Student: This site puts acidic side chains right beside greasy and aromatic ones. How does a binder answer the charges without wasting the oily surface? The target is a DUF7716 domain-containing protein from bacteria.
Target: MKLRDVLLKSEELDENDVVFAMKPWSLETEAKVVSFAPGDFVPRFLQDDLFEYFLEAPLIADIRSQITDEGGDPEEVLRILLYYAENDAFLQR
The binder is an antibody Fv, VH then VL, with each chain numbered sequentially from its own first residue.
Starting design: VH: EVKLVESGEGLVKPGGSLKLSCAASGFTFGDYGMSWVRQTPEKRLDWVAYIGKVGDVTYYADTVKGRFTISRDNARNTLYLQMSSLKSEDTAMYYCTREERRAYYYAMDVWGTGTTVTVSS VL: DIVMTQSQKFMSTSVGDRVSVTCKASQNVRKRVAWYQQKSGQSPKVVIYSASYRYSGVPDRFTGSGSGTDFTLTISNVQSEDLAEYFCHQKYLGTSTFGGGTKLEIK

Predicted starting complex, target first:
Amino acid sequence: MKLRDVLLKSEELDENDVVFAMKPWSLETEAKVVSFAPGDFVPRFLQDDLFEYFLEAPLIADIRSQITDEGGDPEEVLRILLYYAENDAFLQR
Amino acid sequence: EVKLVESGEGLVKPGGSLKLSCAASGFTFGDYGMSWVRQTPEKRLDWVAYIGKVGDVTYYADTVKGRFTISRDNARNTLYLQMSSLKSEDTAMYYCTREERRAYYYAMDVWGTGTTVTVSS
Amino acid sequence: DIVMTQSQKFMSTSVGDRVSVTCKASQNVRKRVAWYQQKSGQSPKVVIYSASYRYSGVPDRFTGSGSGTDFTLTISNVQSEDLAEYFCHQKYLGTSTFGGGTKLEIK
Repeated sequence: MKLRDVLLKSEELDENDVVFAMKPWSLETEAKVVSFAPGDFVPRFLQDDLFEYFLEAPLIADIRSQITDEGGDPEEVLRILLYYAENDAFLQR
Repeated sequence: EVKLVESGEGLVKPGGSLKLSCAASGFTFGDYGMSWVRQTPEKRLDWVAYIGKVGDVTYYADTVKGRFTISRDNARNTLYLQMSSLKSEDTAMYYCTREERRAYYYAMDVWGTGTTVTVSS
Repeated sequence: DIVMTQSQKFMSTSVGDRVSVTCKASQNVRKRVAWYQQKSGQSPKVVIYSASYRYSGVPDRFTGSGSGTDFTLTISNVQSEDLAEYFCHQKYLGTSTFGGGTKLEIK
């Protein structure tokens, strides 16, 4: 599954879903959605196959909502999500 | 061994300037975002500034914005904090921190030993 | 601004006991909370990240719980080396703030 497709359909994700993506990250990289019950440990096997934690579903939804409220289009939302995951920060002036 | 060491401690009068450095070793410095965090005499922890892996992304606490500049030199494995227009409330122990986000976590997982800045009239 | 409140500034306990340190966020920060331990004369060290995950090398007697606004660090079977100050911290959507700290004293 492409990261782009997971992010475009992010409203279909459950609140316990976490997105992992194959490094190096681009919107065309492979992604996996893993669902964790509250209190579960993060499986280490995801880290061994070049898949790294991208963002969790609630945070993706929060970022999407913020950028959409500021007038951003879907492609801008995708770029900002990728930027935020890479940098742990929003692009600022 | 993963290590962060701050330097540049000083006693400065209000309105003065000071530059802090943080030397990193034992890890690939350019793979990590970094922060400055200060601890006041009252032991309160205040985040000061963040810089992204490449150095093109910076964030500042409102209390220091316009007065402090965070920067990095990845070739020298060094983080910097240029402080200007210093105030008495900037008196603190300053730590540099490594920000880690692997394996579904975000934390400042490595802290330096700290360097003291005293601003007094 | 997101304020992190640790209402208990001091807590006293005995070796072998169970103690809970609480932290309340002024708004929903999801699970974007970490807990730091600072022993006297030392730099802080992370013990819990993402609200409930132990950092590498942290004893399993440390557990974190909560999401949204209410967070708890629980230390079971308290040991003398757990004497420290404990800080909660949030990093939600580019903001970063610490709680005021809770100093744990061992009788």

Tutor: That is the problem to follow. Everything here is computed rather than measured: a model builds the structures, and its scoring of the interface supplies the predicted ranking. On the target, the acids are E56, D62, E86 and D88, and among them lie Y53, L59, Y83 and F90. Each trial changes the best design so far.

Student: Trial 1 is K53Y in VH. K53 sits in CDR-H2, where it forms a salt bridge with the target's E86 and hydrogen-bonds to that residue's backbone, though the target's K23, also positive, is close. Would K53Y likely compromise the hold of the binder on the target?

Tutor: Yes, the model expects it to, so K53 stays. Y53 still hydrogen-bonds to E86 and lies against it, but the salt bridge is gone. The likely reason is charge: neutral tyrosine can't pair with an acid as lysine does, and removing the repulsion from K23 doesn't appear to make up for it.

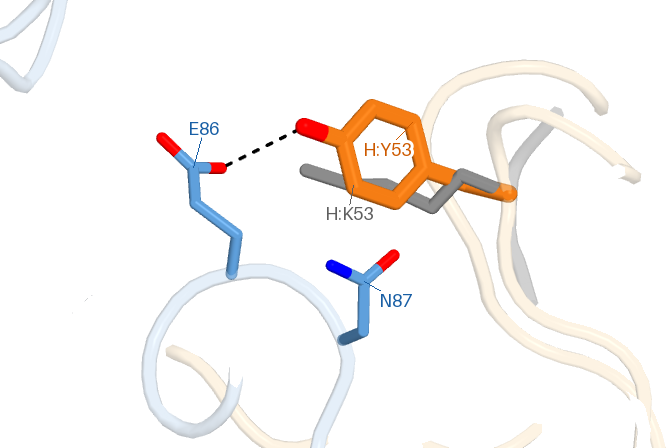
K53Y in VH, with the old side chain in gray, the new one in orange and the target's E86 and N87 in blue. The close-ups each come from a single predicted structure, whose polar contacts are dashed; the description keeps to bonds found in a majority of the models.

Student: Trial 2 is Y59Q in VH, also in CDR-H2. Y59 rests on the target's A89 and Q92, in the loop after the helix. For binding to the target, is the Y59Q variant an upgrade or a downgrade?

Tutor: A predicted upgrade, and Q59 is carried forward. That is surprising from the contacts alone: Q59 touches only A89, and Y92 in VL loses its packing on the target's D62. The contacts don't explain the gain.

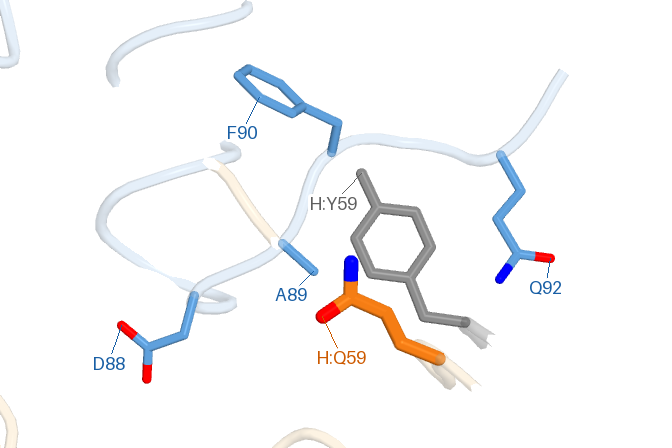
Y59Q in VH, shown with the target's D88, A89, F90 and Q92.

Student: Trial 3 makes two mutations in VL, R30G/S52G. R30, in CDR-L1, packs against the target's P58 and forms a salt bridge with D62. S52, in CDR-L2, only grazes G39. Does the pair help or hurt?

Tutor: It hurts, and by a large margin in the predictions, so both residues are kept. Neither glycine keeps a steady contact with the target. The loss of R30's charge opposite D62 is the likelier cause, since S52 had little to lose, but the two weren't separated.

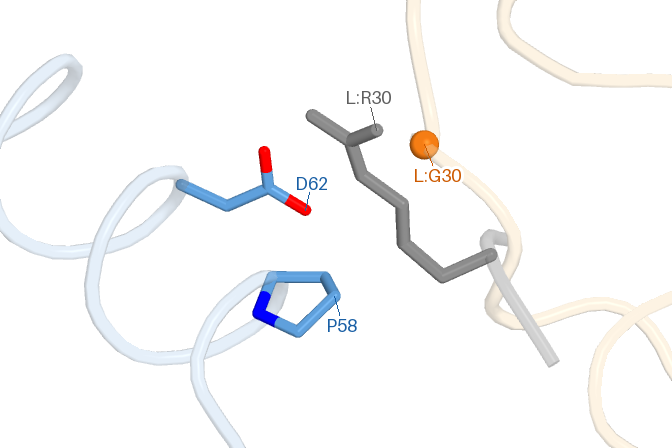
R30G in VL, shown with the target's P58 and D62.

Student: Trial 4 puts in two tryptophans, R101W in VH and R32W in VL. R101, in CDR-H3, hydrogen-bonds to the backbone of the target's Y53, F54 and A85, packs on Y53 and A85, and forms a salt bridge with D88. R32, in CDR-L1, hydrogen-bonds to Y53, pairs with E56 and packs on L59. If both were made, would you call the result a stronger or weaker binder?

Tutor: Much weaker, by prediction, so both arginines stay. The model can't place either tryptophan with confidence, so there are no new contacts to interpret. A fair inference is that a bulky, uncharged ring can't replace arginine's charge beside acids, but the trial doesn't say which swap did more harm.

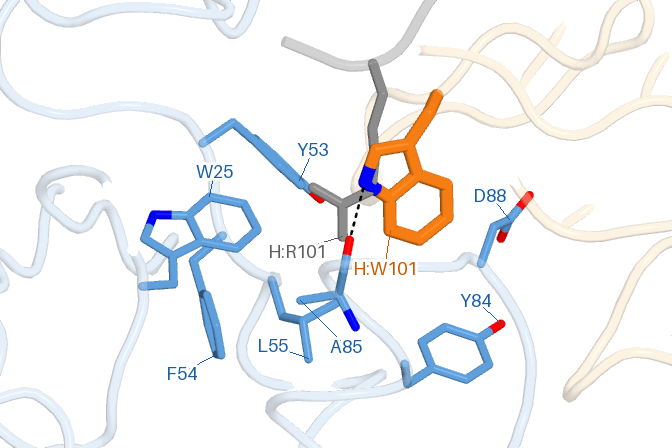
R101W in VH, shown with the target's W25, Y53, F54, L55, Y84, A85 and D88.

Student: Trial 5 returns to R101, now as R101L in VH, together with K91N in VL. R101 has the contacts just described, while K91, in CDR-L3, makes only marginal contact with D88. Does the pair hurt the binder's binding?

Tutor: Yes, it is predicted to hurt binding, and the best design so far is unchanged. L101 keeps only some packing on D88, N91 has no lasting contact, and the whole binder shifts on the target. Leucine has neither the charge nor the hydrogen bonds of arginine, which probably matters, though K91N may contribute.

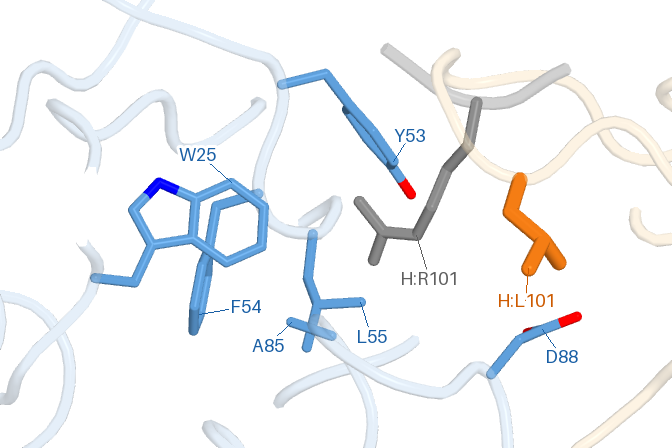
R101L in VH, shown with the target's W25, Y53, F54, L55, A85 and D88.

Student: Trial 6 is Y92K in VL. Y92, in CDR-L3, packs on the target's L59 and hydrogen-bonds to D62. Would Y92K likely compromise the hold of the binder on the target?

Tutor: Yes, severely, according to the model, so Y92 stays. K92 does gain a salt bridge with D62, but the packing on L59 disappears, and nearby L93 in VL lets go of L59 too. Lysine has no aromatic ring to cover a greasy leucine, and the added charge seems not to compensate.

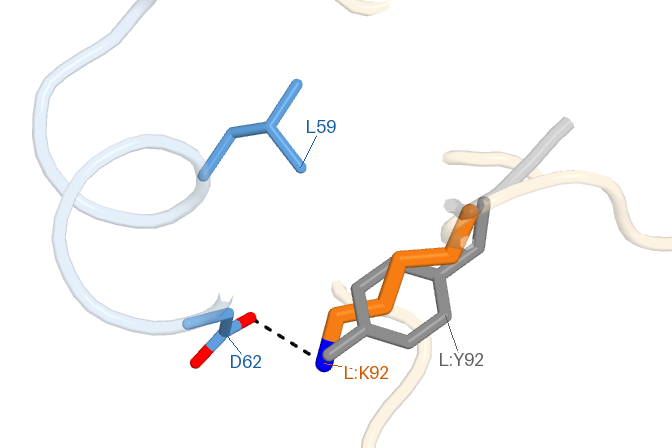
Y92K in VL, shown with the target's L59 and D62.

Student: Trial 7 is D56G in VH. D56 is in CDR-H2 and has no steady contact with the target. For binding to the target, is the D56G variant an upgrade or a downgrade?

Tutor: A downgrade, by prediction, so D56 remains. G56 merely brushes the target's Y83, and Y53 in VL picks up packing on G39. Nothing in those contacts accounts for the loss. Glycine may make the loop floppier, but that is a guess.

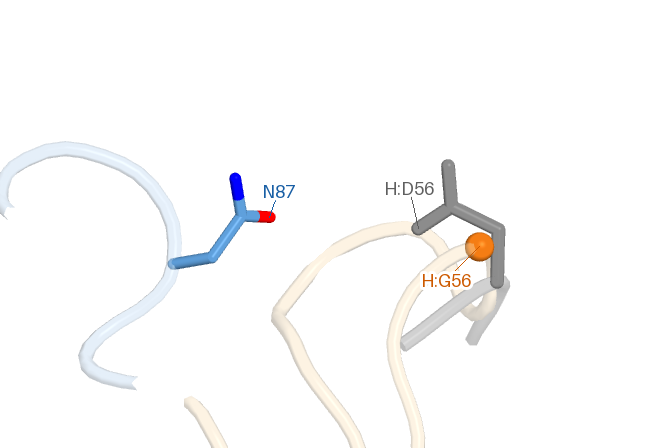
D56G in VH, shown with the target's N87.

Student: Trial 8 is Y92G in VL, at the tyrosine that touches L59 and D62. Does Y92G help or hurt?

Tutor: It hurts, with a large predicted drop, and Y92 is kept again. G92 barely reaches the target's Y84, and the binder settles in a different position. D31 in VH gains a salt bridge with the target's R44, yet R101 in VH loses its hydrogen bond to the backbone of Y53. Glycine has no side chain to cover L59 or bond to D62, which is probably the core of it.

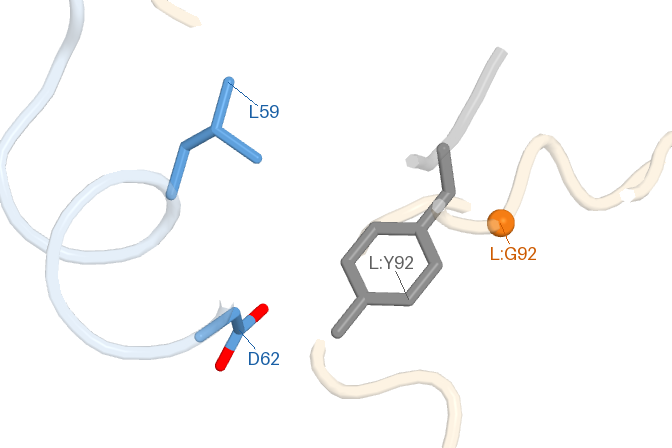
Y92G in VL, shown with the target's L59 and D62.

Student: Trial 9 is Y53W in VL. Y53, in CDR-L2, packs on the target's D40 and F41. If Y53W were made, would you call the result a stronger or weaker binder?

Tutor: Neither; the model ranks it about level, so tyrosine stays in the best design so far. W53 trades D40 for a greasier patch, packing on F36, F41, V42 and P43. Both residues are aromatic, which may be why the swap is tolerated, with the wider contact bringing no clear gain.

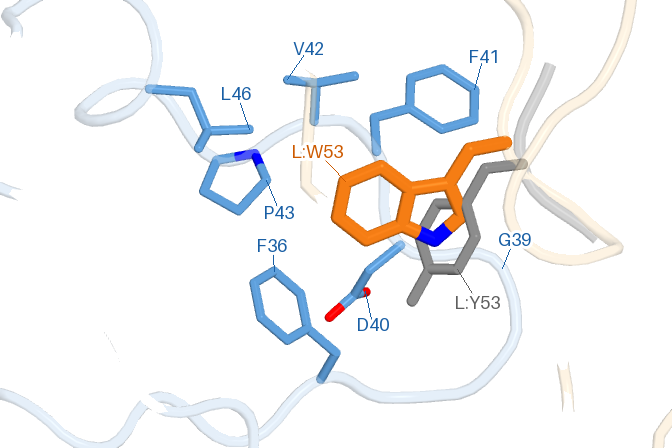
Y53W in VL, shown with the target's F36, G39, D40, F41, V42, P43 and L46.

Student: Trial 10 pairs D56L in VH with Y92R in VL. D56 still has no steady contact, and Y92 still packs on L59 and hydrogen-bonds to D62. Does the pair hurt the binder's binding?

Tutor: Yes, badly, in the predictions, and neither mutation is kept. The model has no trustworthy placement for L56 or R92, so the contacts can't say why. Losing the aromatic ring at 92 is a plausible cause, but D56L could share the blame.

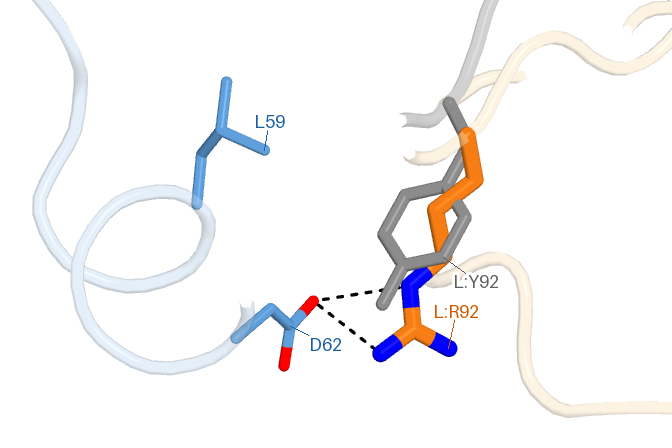
Y92R in VL, shown with the target's L59 and D62.

Student: Trial 11 is G52I in VH. G52 is in CDR-H2, near the target's N87, but has no steady contact. Would G52I likely compromise the hold of the binder on the target?

Tutor: Unlikely; the hold is predicted to tighten, and I52 joins the best design so far. I52 packs on N87, filling space that glycine left empty, which is the probable reason. Around D88 the partners change: R101 in VH gives up its salt bridge, while R32 and K91 in VL each form one.

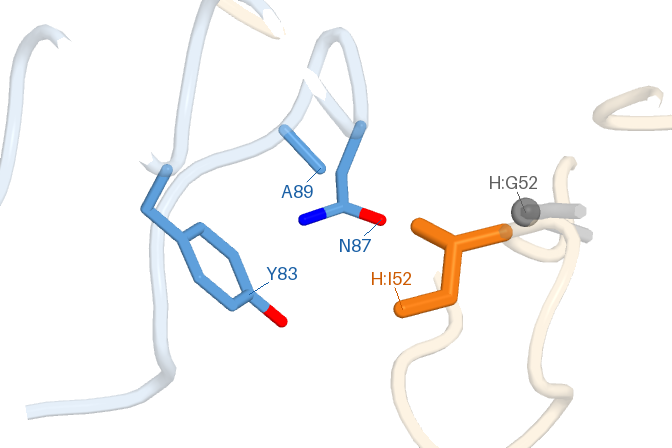
G52I in VH, shown with the target's Y83, N87 and A89.

Student: Trial 12 is V57A/Q59Y, both in CDR-H2 of VH, so tyrosine would return at 59. V57 lightly touches the target's Y83, A89, F90 and L91, and Q59 lightly touches A89 and F90. For binding to the target, is the V57A/Q59Y variant an upgrade or a downgrade?

Tutor: An upgrade, as modelled, so both are carried forward. A57 still makes only slight contact, with Y83 and Q92. Y59 packs on A89 and Q92 and hydrogen-bonds to the backbone of F90. The larger aromatic side chain may be what helps, but the trial can't separate it from V57A, and glutamine was favored here earlier, before I52 arrived.

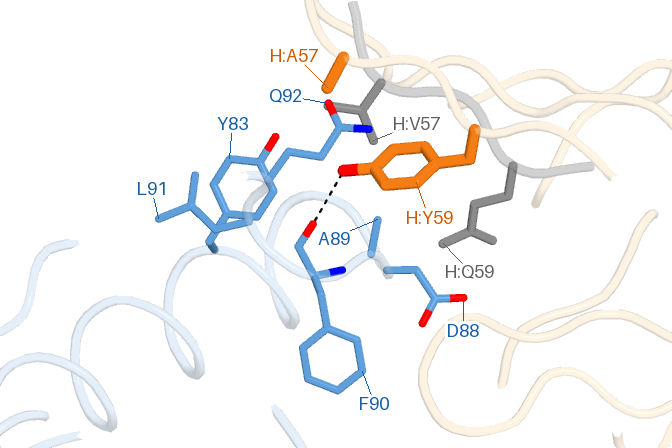
V57A and Q59Y in VH, shown with the target's Y83, D88, A89, F90, L91 and Q92.

Student: Trial 13 is I52Q in VH. I52 packs on N87. Does I52Q help or hurt?

Tutor: It hurts, and the predicted loss is large, so I52 stays. Q52 actually gains contacts, with hydrogen bonds to Y83 and N87 and packing on both. Meanwhile K53 in VH loses its packing on E86, and L93 in VL loses a backbone hydrogen bond to Y84. Perhaps a polar side chain pays too much to give up water here, so more contacts needn't mean a better interface.

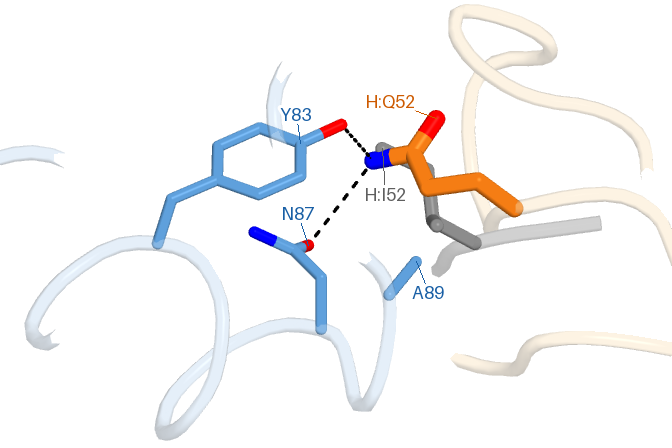
I52Q in VH, shown with the target's Y83, N87 and A89.

Student: Trial 14 is R30H in VL. R30 packs on P58 and forms a salt bridge with D62. If R30H were made, would you call the result a stronger or weaker binder?

Tutor: Weaker, by prediction, so R30 is retained. H30 still packs on P58 and hydrogen-bonds to D62, but the salt bridge is missing. Histidine is mostly neutral near neutral pH, so the weaker charge is the likely cost.

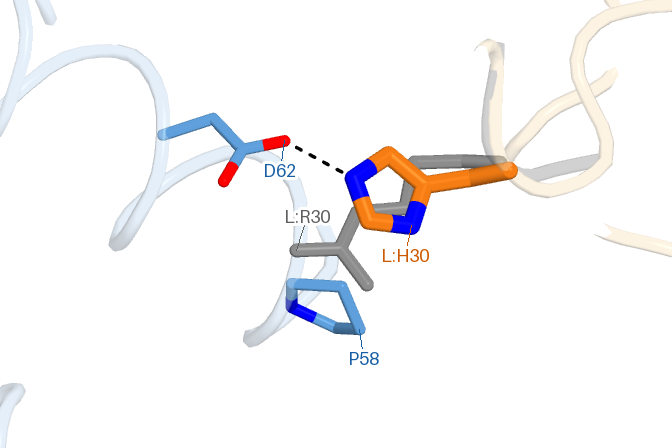
R30H in VL, shown with the target's P58 and D62.

Student: Trial 15 combines Y105K in VH with R32Y in VL. Y105, in CDR-H3, just grazes the target's Y53. R32 hydrogen-bonds to Y53 and forms salt bridges with E56 and D88. Does the pair hurt the binder's binding?

Tutor: No, it is predicted to help, and both mutations enter the best design so far. K105 has no steady contact. Y32 hydrogen-bonds to E56 and packs on E56 and L59, while Y104 and Y106 in VH gain hydrogen bonds to E56 and Y53. Tyrosine can offer polarity and a ring together, which may suit this mixed spot, though Y105K isn't ruled out as a contributor.

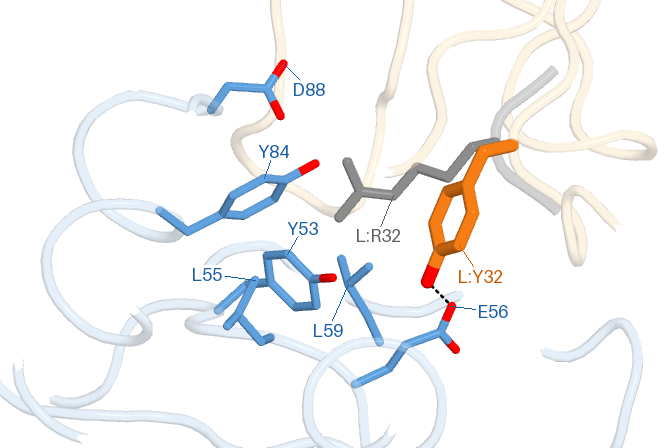
R32Y in VL, shown with the target's Y53, L55, E56, L59, Y84 and D88.

Student: Which design finishes as the best, and how does it differ from the start?

Tutor: The one from trial 15, predicted to be far better than the start. It carries G52I, V57A and Y105K in VH and R32Y in VL; position 59 in VH is back to tyrosine.
Final design: VH: EVKLVESGEGLVKPGGSLKLSCAASGFTFGDYGMSWVRQTPEKRLDWVAYIIKVGDATYYADTVKGRFTISRDNARNTLYLQMSSLKSEDTAMYYCTREERRAYKYAMDVWGTGTTVTVSS VL: DIVMTQSQKFMSTSVGDRVSVTCKASQNVRKYVAWYQQKSGQSPKVVIYSASYRYSGVPDRFTGSGSGTDFTLTISNVQSEDLAEYFCHQKYLGTSTFGGGTKLEIK

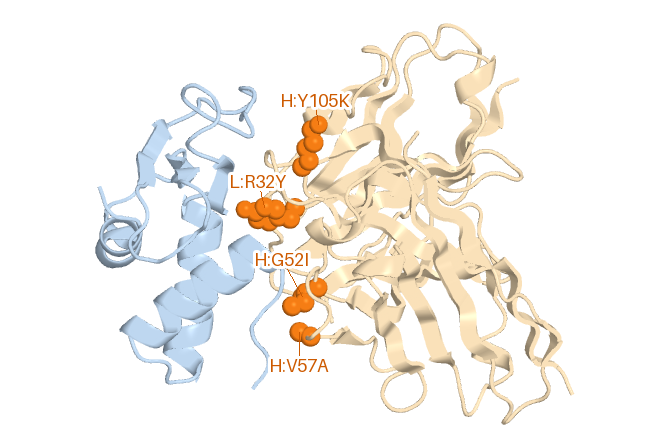
The whole final complex, with the target in pale blue, the binder in pale orange and the side chains that differ from the start as orange spheres.

Student: So what does this target want from a binder?

Tutor: The predictions favor positive charge where an acid stands within reach: K53 in VH for E86, and R30 in VL for D62. R101 in VH looks important too, through its hydrogen bonds to the target's backbone, though both of its replacements came with a second mutation.

They favor tyrosine where acid and grease meet. Y92 in VL did badly with every replacement, including a lysine that paired with D62, so charge alone is a poor substitute there. Y32 in VL looks good beside E56 and L59, with the doubt that Y105K came along. At 53 in VL, tyrosine and tryptophan rank alike, so an aromatic residue seems enough.

Against N87, position 52 in VH favors greasy isoleucine over both glycine and glutamine. Position 59 in VH is less settled, since glutamine and tyrosine each rose in a different setting.

What to avoid is trading a charged partner of an acid for a neutral residue, stripping Y92 of its ring, or counting contacts as if each were worth the same. D56 in VH is best left alone, even though its contacts don't show why.